# Mutations in a minibinder against a Dysosmobacter helix-turn-helix transcriptional regulator

The target is a helix-turn-helix transcriptional regulator from Dysosmobacter.

Target sequence: MAYPTIDLAATGAHIRQLRLEQGYSVQDLQTYLGLEHPQAIYHWQHGRNLPSVDNLYALSKLWGVPMDKIIVEQAA

Starting binder sequence: SSEERKRRKGFNVMKGALKRTLKRAREEGLTESDRKKIENILRNIEEKYGDDPKYRREIEELRREVEEVLS

The two are predicted to dock like this:
């Protein structure tokens, strides 16, 4: 079995989907996470990089979704 | 304290999202999507703040508002 990797584009799309389904704006997430600027959130949603573990955990608790269900694994 | 301010900020974010969804449901009709959002946000608020007396009155008010919309 192959070493698991994360699909950044799919994870970013899933983060955006969860945000919208749960009723939150990007500004809501920015405020909740204590981010000075919204750029990190846009970068996550566009698949540029992943949230840090701390931010991913905070989103998990905000949405009531386990962290491994926010992340999308790349197909082998 | 700095930690109390962060905690209040998180509550206000959840409350704001809940109130926006309640407003939409009152004005445009309750959808299944709205019901799921309302139930999820309220559950998360209660999980994080339900045992904290500083938020008791606000949570009771939110619960009442949710009941009015979902009933």
């Amino acid at each position: 079995m192959a070493y698991p990797t994360i699909d950044l584009a799919a994870t970013g799309a899933h983060i955006r989907q969860l945000r919208l389904e749960q009723g939150y704006s990007v500004q809501d997430l920015q405020t909740y996470l204590g981010l000075e600027h919204p750029q990190a959130i846009y970068h996550w949603q566009h698949g540029r990089n992943l949230p840090s573990v701390d931010n991913l955990y905070a989103l998990s608790k905000l949405w009531g979704v386990p962290m491994d269900k926010i992340i999308v694994e790349q197909a082998a | 304290s700095s930690e109390e301010r962060k905690r209040r900020k998180g509550f206000n974010v959840m409350k704001g999202a809940l109130k926006r969804t309640l407003k939409r449901a009152r004005e445009e009709g309750l959808t299944e999507s709205d019901r799921k959002k309302i139930e999820n946000i309220l559950r998360n608020i209660e999980e994080k703040y339900g045992d904290d007396p500083k938020y008791r009155r606000e949570i009771e008010e939110l619960r009442r508002e949710v009941e009015e919309v979902l009933s």

All structures and outcomes here are computed predictions, and none has been confirmed by experiment.

## Trial 1: R20->K

R20, in binder helix 1, has no assignable contacts, because the starting design cannot be placed reliably on the target. In the prediction, R20->K appears detrimental to binding. The variant cannot be placed either, so contacts do not explain the loss, and the starting design remains the running best.

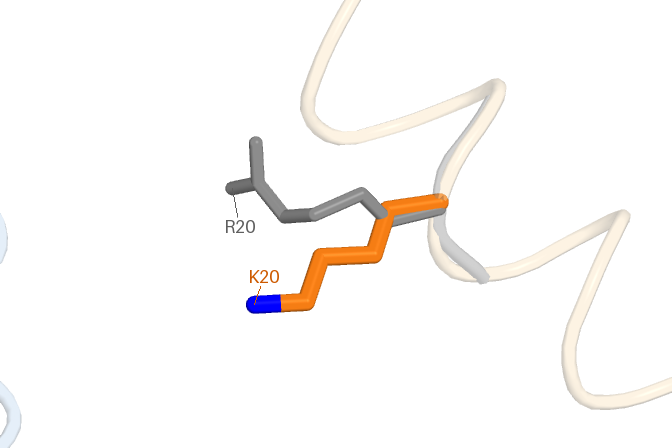
Binder mutation R20->K, with the old binder laid onto the new pose, the old side chain gray and the new one orange; target residues, blue elsewhere, are too distant to be drawn. Dashes in these pictures mark polar contacts in a single prediction; only those that persist from model to model count as bonds in the text.

## Trial 2: K37->T

K37, in binder helix 2, likewise has no known partner. The predicted consequence of K37->T is roughly preserved binding. Placement remains uncertain with the shorter, uncharged side chain, and the mutation is not kept.

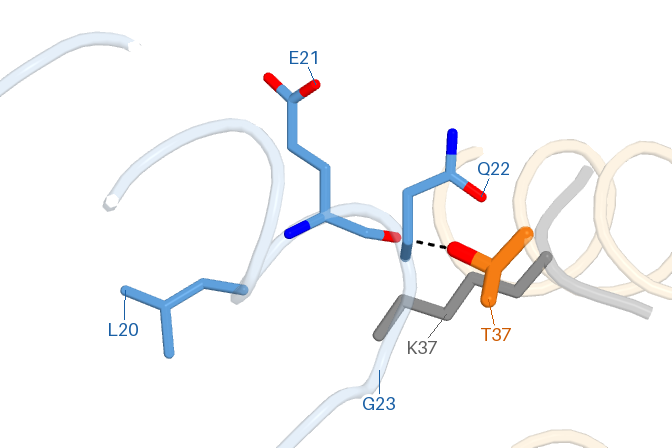
Binder mutation K37->T with target L20, E21, Q22 and G23.

## Trial 3: V13->L

Leucine adds a carbon to V13, a binder helix 1 residue with undefined contacts. Per the model, V13->L probably lowers affinity for the target. No dependable structure emerges to suggest why, and valine stays.

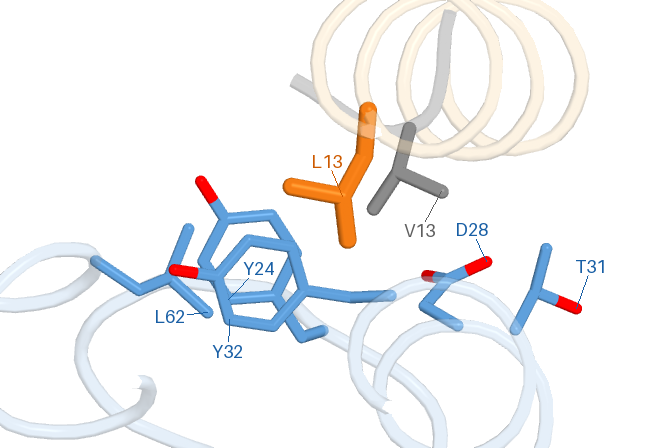
Binder mutation V13->L with target Y24, D28, T31, Y32 and L62.

## Trial 4: K37->V and I41->N

K37 and I41 lie a turn apart on binder helix 2, neither with an established contact. The K37->V, I41->N variant looks like a better predicted binder than the running best, and replaces it.

The binder now takes a defined position, with V37 resting against target Q22 and N41 hydrogen bonding to that residue's backbone. A small nonpolar group beside an amide plausibly suits this helix end on the target, although neither mutation can be credited alone.

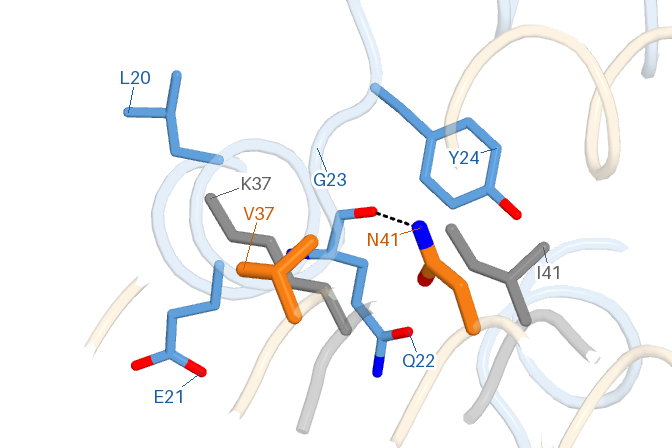
Binder mutations K37->V and I41->N with target L20 through Y24.

## Trial 5: R20->H

In the running best, binder R20 forms a salt bridge with target D28. Carrying R20->H, the modelled complex appears far less stable, and arginine is retained. The variant has no reliable placement, probably because histidine is short and mostly uncharged, a poor partner for the aspartate.

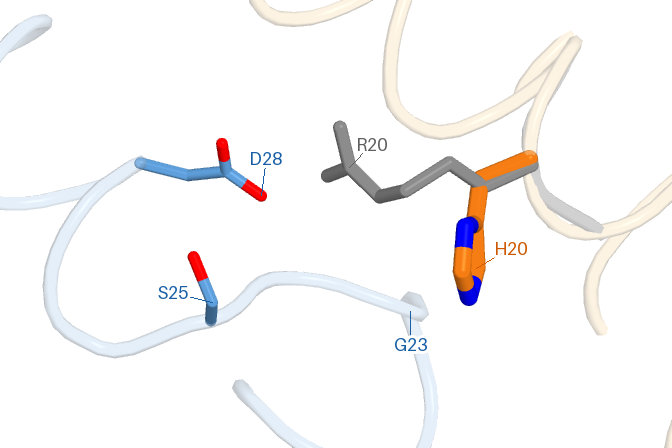
Binder mutation R20->H, laid onto the earlier design's pose, with target G23, S25 and D28.

## Trial 6: V37->L and N41->Y

Both mutations enlarge binder residues that meet target Q22, V37 through packing and N41 through a hydrogen bond to its backbone. Together, V37->L and N41->Y appear highly detrimental to predicted binding and are discarded. The binder's position becomes uncertain, which may reflect crowding, loss of the amide, or both.

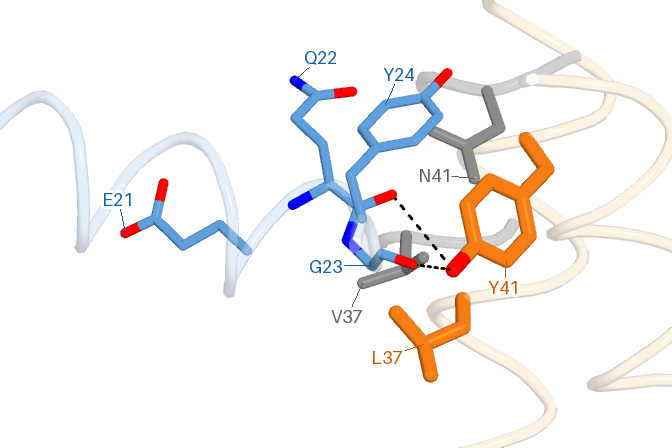
Binder mutations V37->L and N41->Y with target E21, Q22, G23 and Y24.

## Trial 7: T21->V

T21, in binder helix 1, makes no consistent target contact. The computed consequence of T21->V is strengthened binding, and the variant becomes the running best.

V21 only grazes target E21, Q22 and G23, but its neighbours gain contacts. Binder A17 packs against target G23, while binder R20 and R24 hydrogen bond to the target backbone at G23 and L20, respectively. Meanwhile, binder V13 loses its packing with target Y32, and binder N44 its bond to the backbone of target W63. Exchanging a hydroxyl for a methyl may let helix 1 settle better against the target loop.

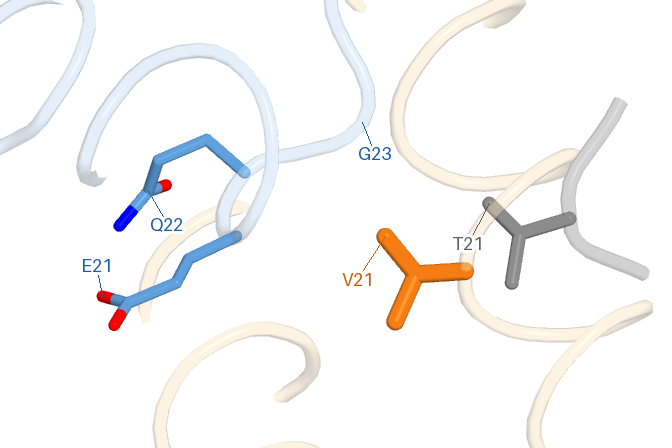
Binder mutation T21->V with target E21, Q22 and G23.

## Trial 8: A17->Q

A17, in binder helix 1, lies against target loop residues G23 and Y24. Per the model, A17->Q probably lowers affinity sharply, so alanine stays.

Glutamine keeps that packing and adds a hydrogen bond to the backbone of target Q22. However, binder R24 loses its bonds to target L20 and E21, and binder V37 its contact with target E21. The longer side chain seems to hold its neighbours off the target, costing more than its own bond returns.

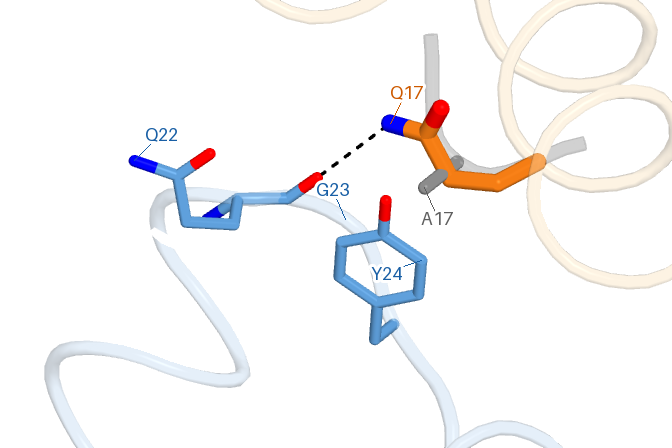
Binder mutation A17->Q with target Q22, G23 and Y24.

## Trial 9: N40->S

N40, in binder helix 2, lightly contacts target W63 and G64. The N40->S variant looks like a worse predicted binder than the running best and is dropped. Serine brushes only W63 and may be too short to engage this patch, though such faint contacts are thin evidence.

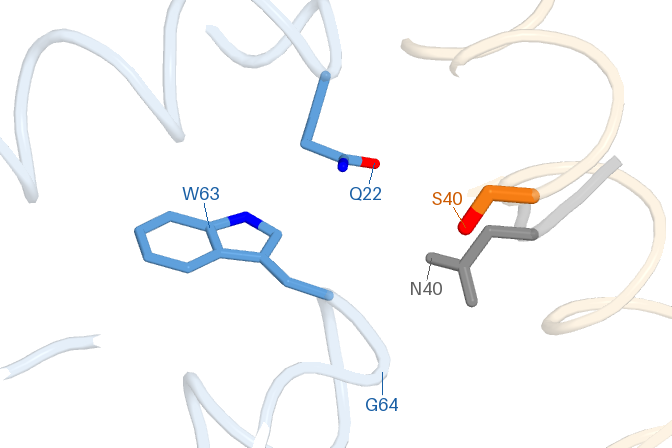
Binder mutation N40->S with target Q22, W63 and G64.

## Trial 10: R24->Y

R24, in binder helix 1, hydrogen bonds to the backbone of target L20 and E21. With R24->Y, the computed complex appears much less stable than the running best, which stands. The variant cannot be docked with confidence. Arginine can donate to several exposed carbonyls at a helix end, an arrangement that tyrosine presumably cannot reproduce.

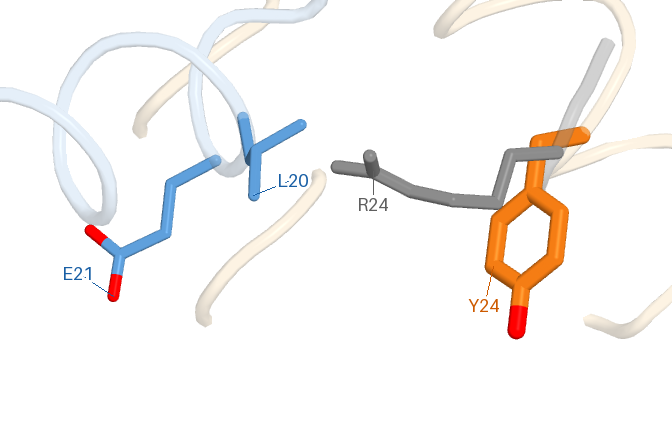
Binder mutation R24->Y with target L20 and E21.

## Trial 11: G10->N

G10, in binder helix 1, has no persistent contact with the target. G10->N appears highly beneficial to predicted binding and is carried forward. The asparagine packs against target Y32, probably extending the interface onto an aromatic surface that glycine cannot reach. Replacing a flexible glycine may also steady the helix.

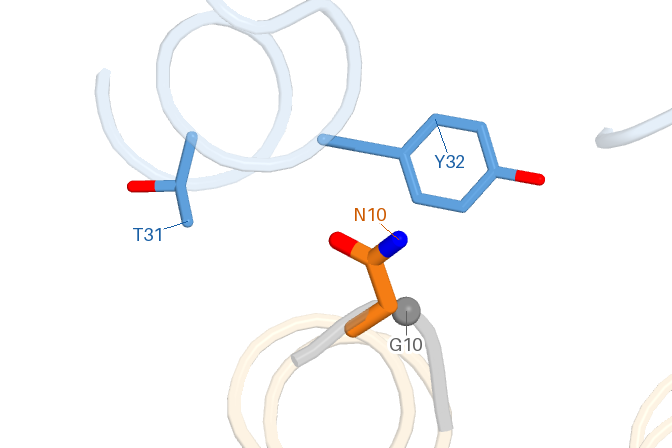
Binder mutation G10->N with target T31 and Y32.

## Trial 12: A17->T and N41->D

Binder A17 contacts target G23 and Y24, and binder N41 bonds to the backbone of target Q22. The predicted consequence of A17->T with N41->D is greatly weakened binding, and neither is kept.

No trustworthy arrangement of the complex remains. Branched threonine may crowd the loop, and aspartate cannot donate a hydrogen bond to a carbonyl, but the two effects are not separated here.

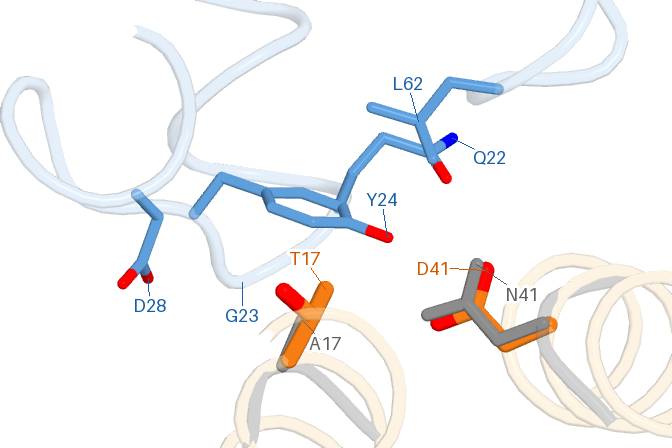
Binder mutations A17->T and N41->D, laid onto the earlier design's pose, with target Q22, G23, Y24, D28 and L62.

## Trial 13: V37->H

Binder V37 sits against target Q22. Per the model, V37->H probably lowers affinity, and valine is retained. Histidine packs against target E21 and Q22, and binder V21 gains packing with target Q22, but binder N44 loses its bond to the backbone of target K61. The larger ring may shift helix 2, disturbing contacts farther along it.

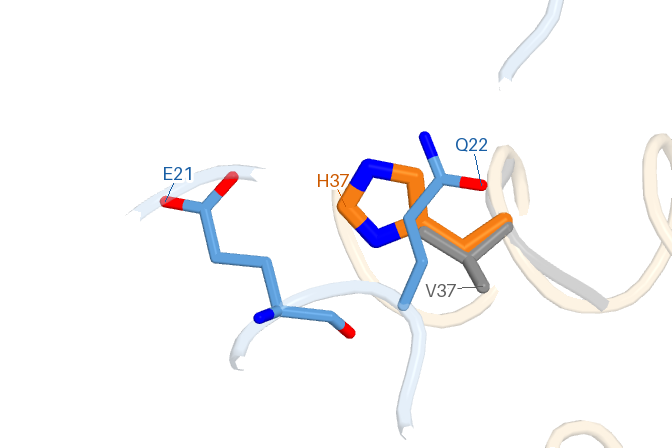
Binder mutation V37->H with target E21 and Q22.

## Trial 14: R20->K and N44->H

Binder R20 pairs with target D28 and bonds to the backbone of target G23, while N44, in binder helix 2, bonds to the backbone of target K61 and L62. The R20->K, N44->H variant looks like a far worse predicted binder than the running best and is set aside. Its placement is unresolved, possibly because polar anchors on both helices change at once.

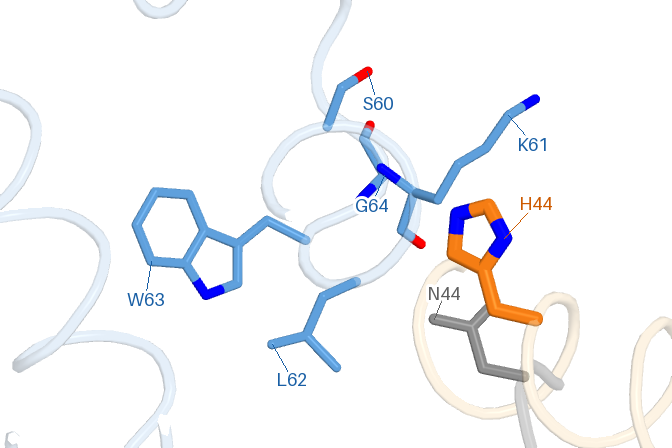
Binder mutation N44->H with target S60 through G64.

## Trial 15: R20->K

Here lysine alone replaces binder R20, the partner of target G23 and D28. Carrying R20->K, the modelled complex appears less stable than the running best, so arginine stays.

Lysine bonds to the backbone of target G23 and packs against it, but the salt bridge disappears. Positive charge alone thus seems insufficient, whereas arginine's broad guanidinium group can serve both partners. The loss is milder than in trial 14, suggesting that N44->H contributes there.

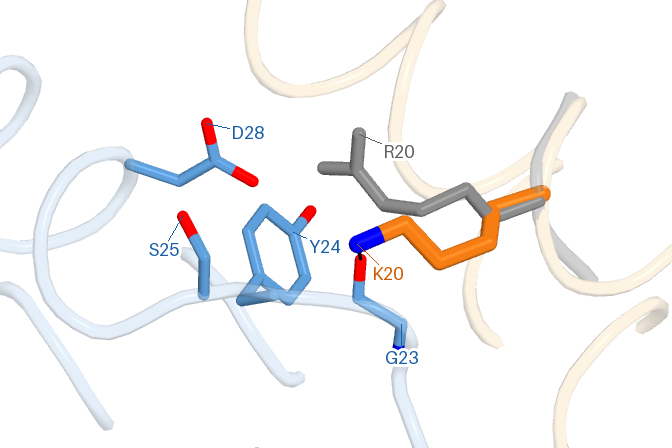
Binder mutation R20->K with target G23, Y24, S25 and D28.

## Trial 16: M14->R and N44->L

M14, in binder helix 1, packs against target L62, and binder N44 bonds to the backbone of target K61 and L62. Together, M14->R and N44->L appear beneficial to computed binding, giving a new running best.

R14 keeps the packing and takes over those backbone bonds, while L44 only skims target L62, W63 and G64. Binder N41 also gains a hydrogen bond to target Q22. A cationic donor may suit the carbonyls at the target's K61 and L62 especially well, although the gain belongs to the pair.

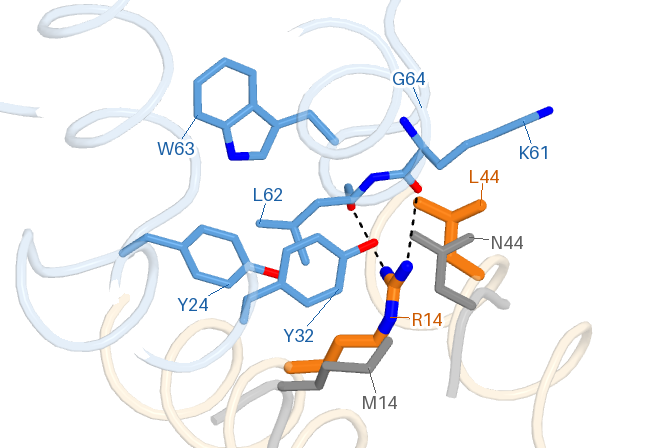
Binder mutations M14->R and N44->L with target Y24, Y32 and K61 through G64.

## Trial 17: R14->L

Binder R14 engages the backbone of target K61 and L62 and rests against the latter. The expected consequence of R14->L is weakened binding, and arginine is kept.

Leucine packs against target Y24 and Y32 instead. Binder V13 and L44 gain packing with target Y32 and L62, respectively, and the bond from binder N41 moves to the backbone of target Q22. The added nonpolar contact apparently does not make up for arginine's hydrogen bonds.

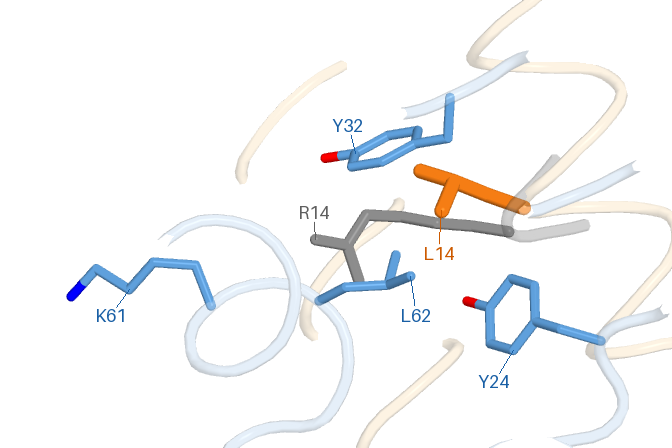
Binder mutation R14->L with target Y24, Y32, K61 and L62.

## Trial 18: V21->H

Binder V21 makes only glancing contact with target E21, Q22 and G23. Per the model, V21->H probably lowers affinity greatly, and it is not adopted.

Histidine touches the same residues just as lightly, and binder L44 gains packing with target G64. However, binder A17 loses its packing with target G23, and binder R24 its bonds to target L20 and E21. As with glutamine at position 17, extra bulk seems to pry helix 1 away.

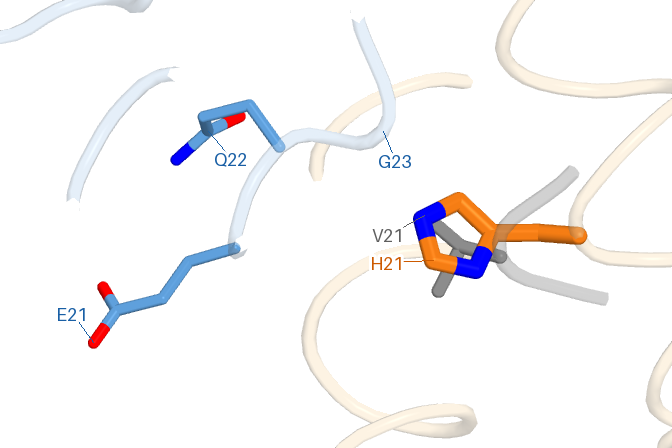
Binder mutation V21->H with target E21, Q22 and G23.

## Trial 19: R20->E and K48->I

Binder R20 links target G23 and D28, while K48, in binder helix 2, just reaches target K61. The R20->E, K48->I variant looks like a much worse predicted binder than the running best and is rejected. It has no well-defined position on the target. Repulsion between the glutamate and target D28 is a likely cause, though K48->I may also contribute.

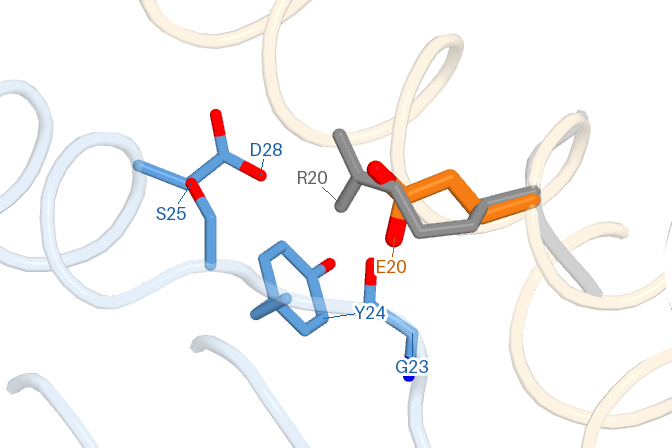
Binder mutation R20->E, laid onto the earlier design's pose, with target G23, Y24, S25 and D28.

## Final design: G10->N, M14->R, T21->V, K37->V, I41->N and N44->L

The best design overall comes from trial 16 and includes the mutations from trials 4, 7 and 11. It is predicted to bind far better than the starting design, with a confidently modelled interface.

Final binder sequence: SSEERKRRKNFNVRKGALKRVLKRAREEGLTESDRKVIENNLRLIEEKYGDDPKYRREIEELRREVEEVLS

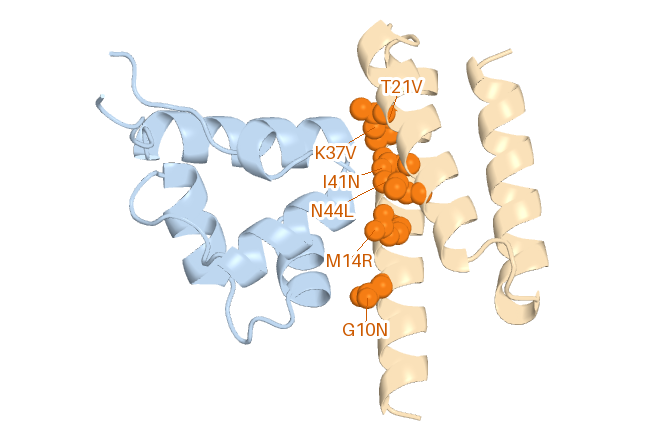
The whole final complex, with the target pale blue, the binder pale orange and side chains that differ from the start as orange spheres.

The predictions favor a binder that offers hydrogen bond donors to the target's exposed backbone. On binder helix 1, arginine is preferred at position 14 for target K61 and L62, at 24 for target L20 and E21, and at 20 for target G23 and the D28 salt bridge. On helix 2, asparagines 40 and 41 bond to the backbone of target W63 and to target Q22, respectively.

Around target E21 through Y24, the predictions favor compact nonpolar binder residues: alanine at 17 and valine at 21 and 37. They also favor asparagine over glycine at binder position 10, against target Y32. Nearby, binder K9 packs against target T31, and binder V13 against target Y24, D28 and T31.

The changes to avoid, on these predictions, are added bulk at binder positions 17, 21 and 37, a shorter side chain at 40, and replacement of the three arginines, even by lysine at 20. A new local contact is not favored when it costs the surrounding hydrogen bonds to the target backbone.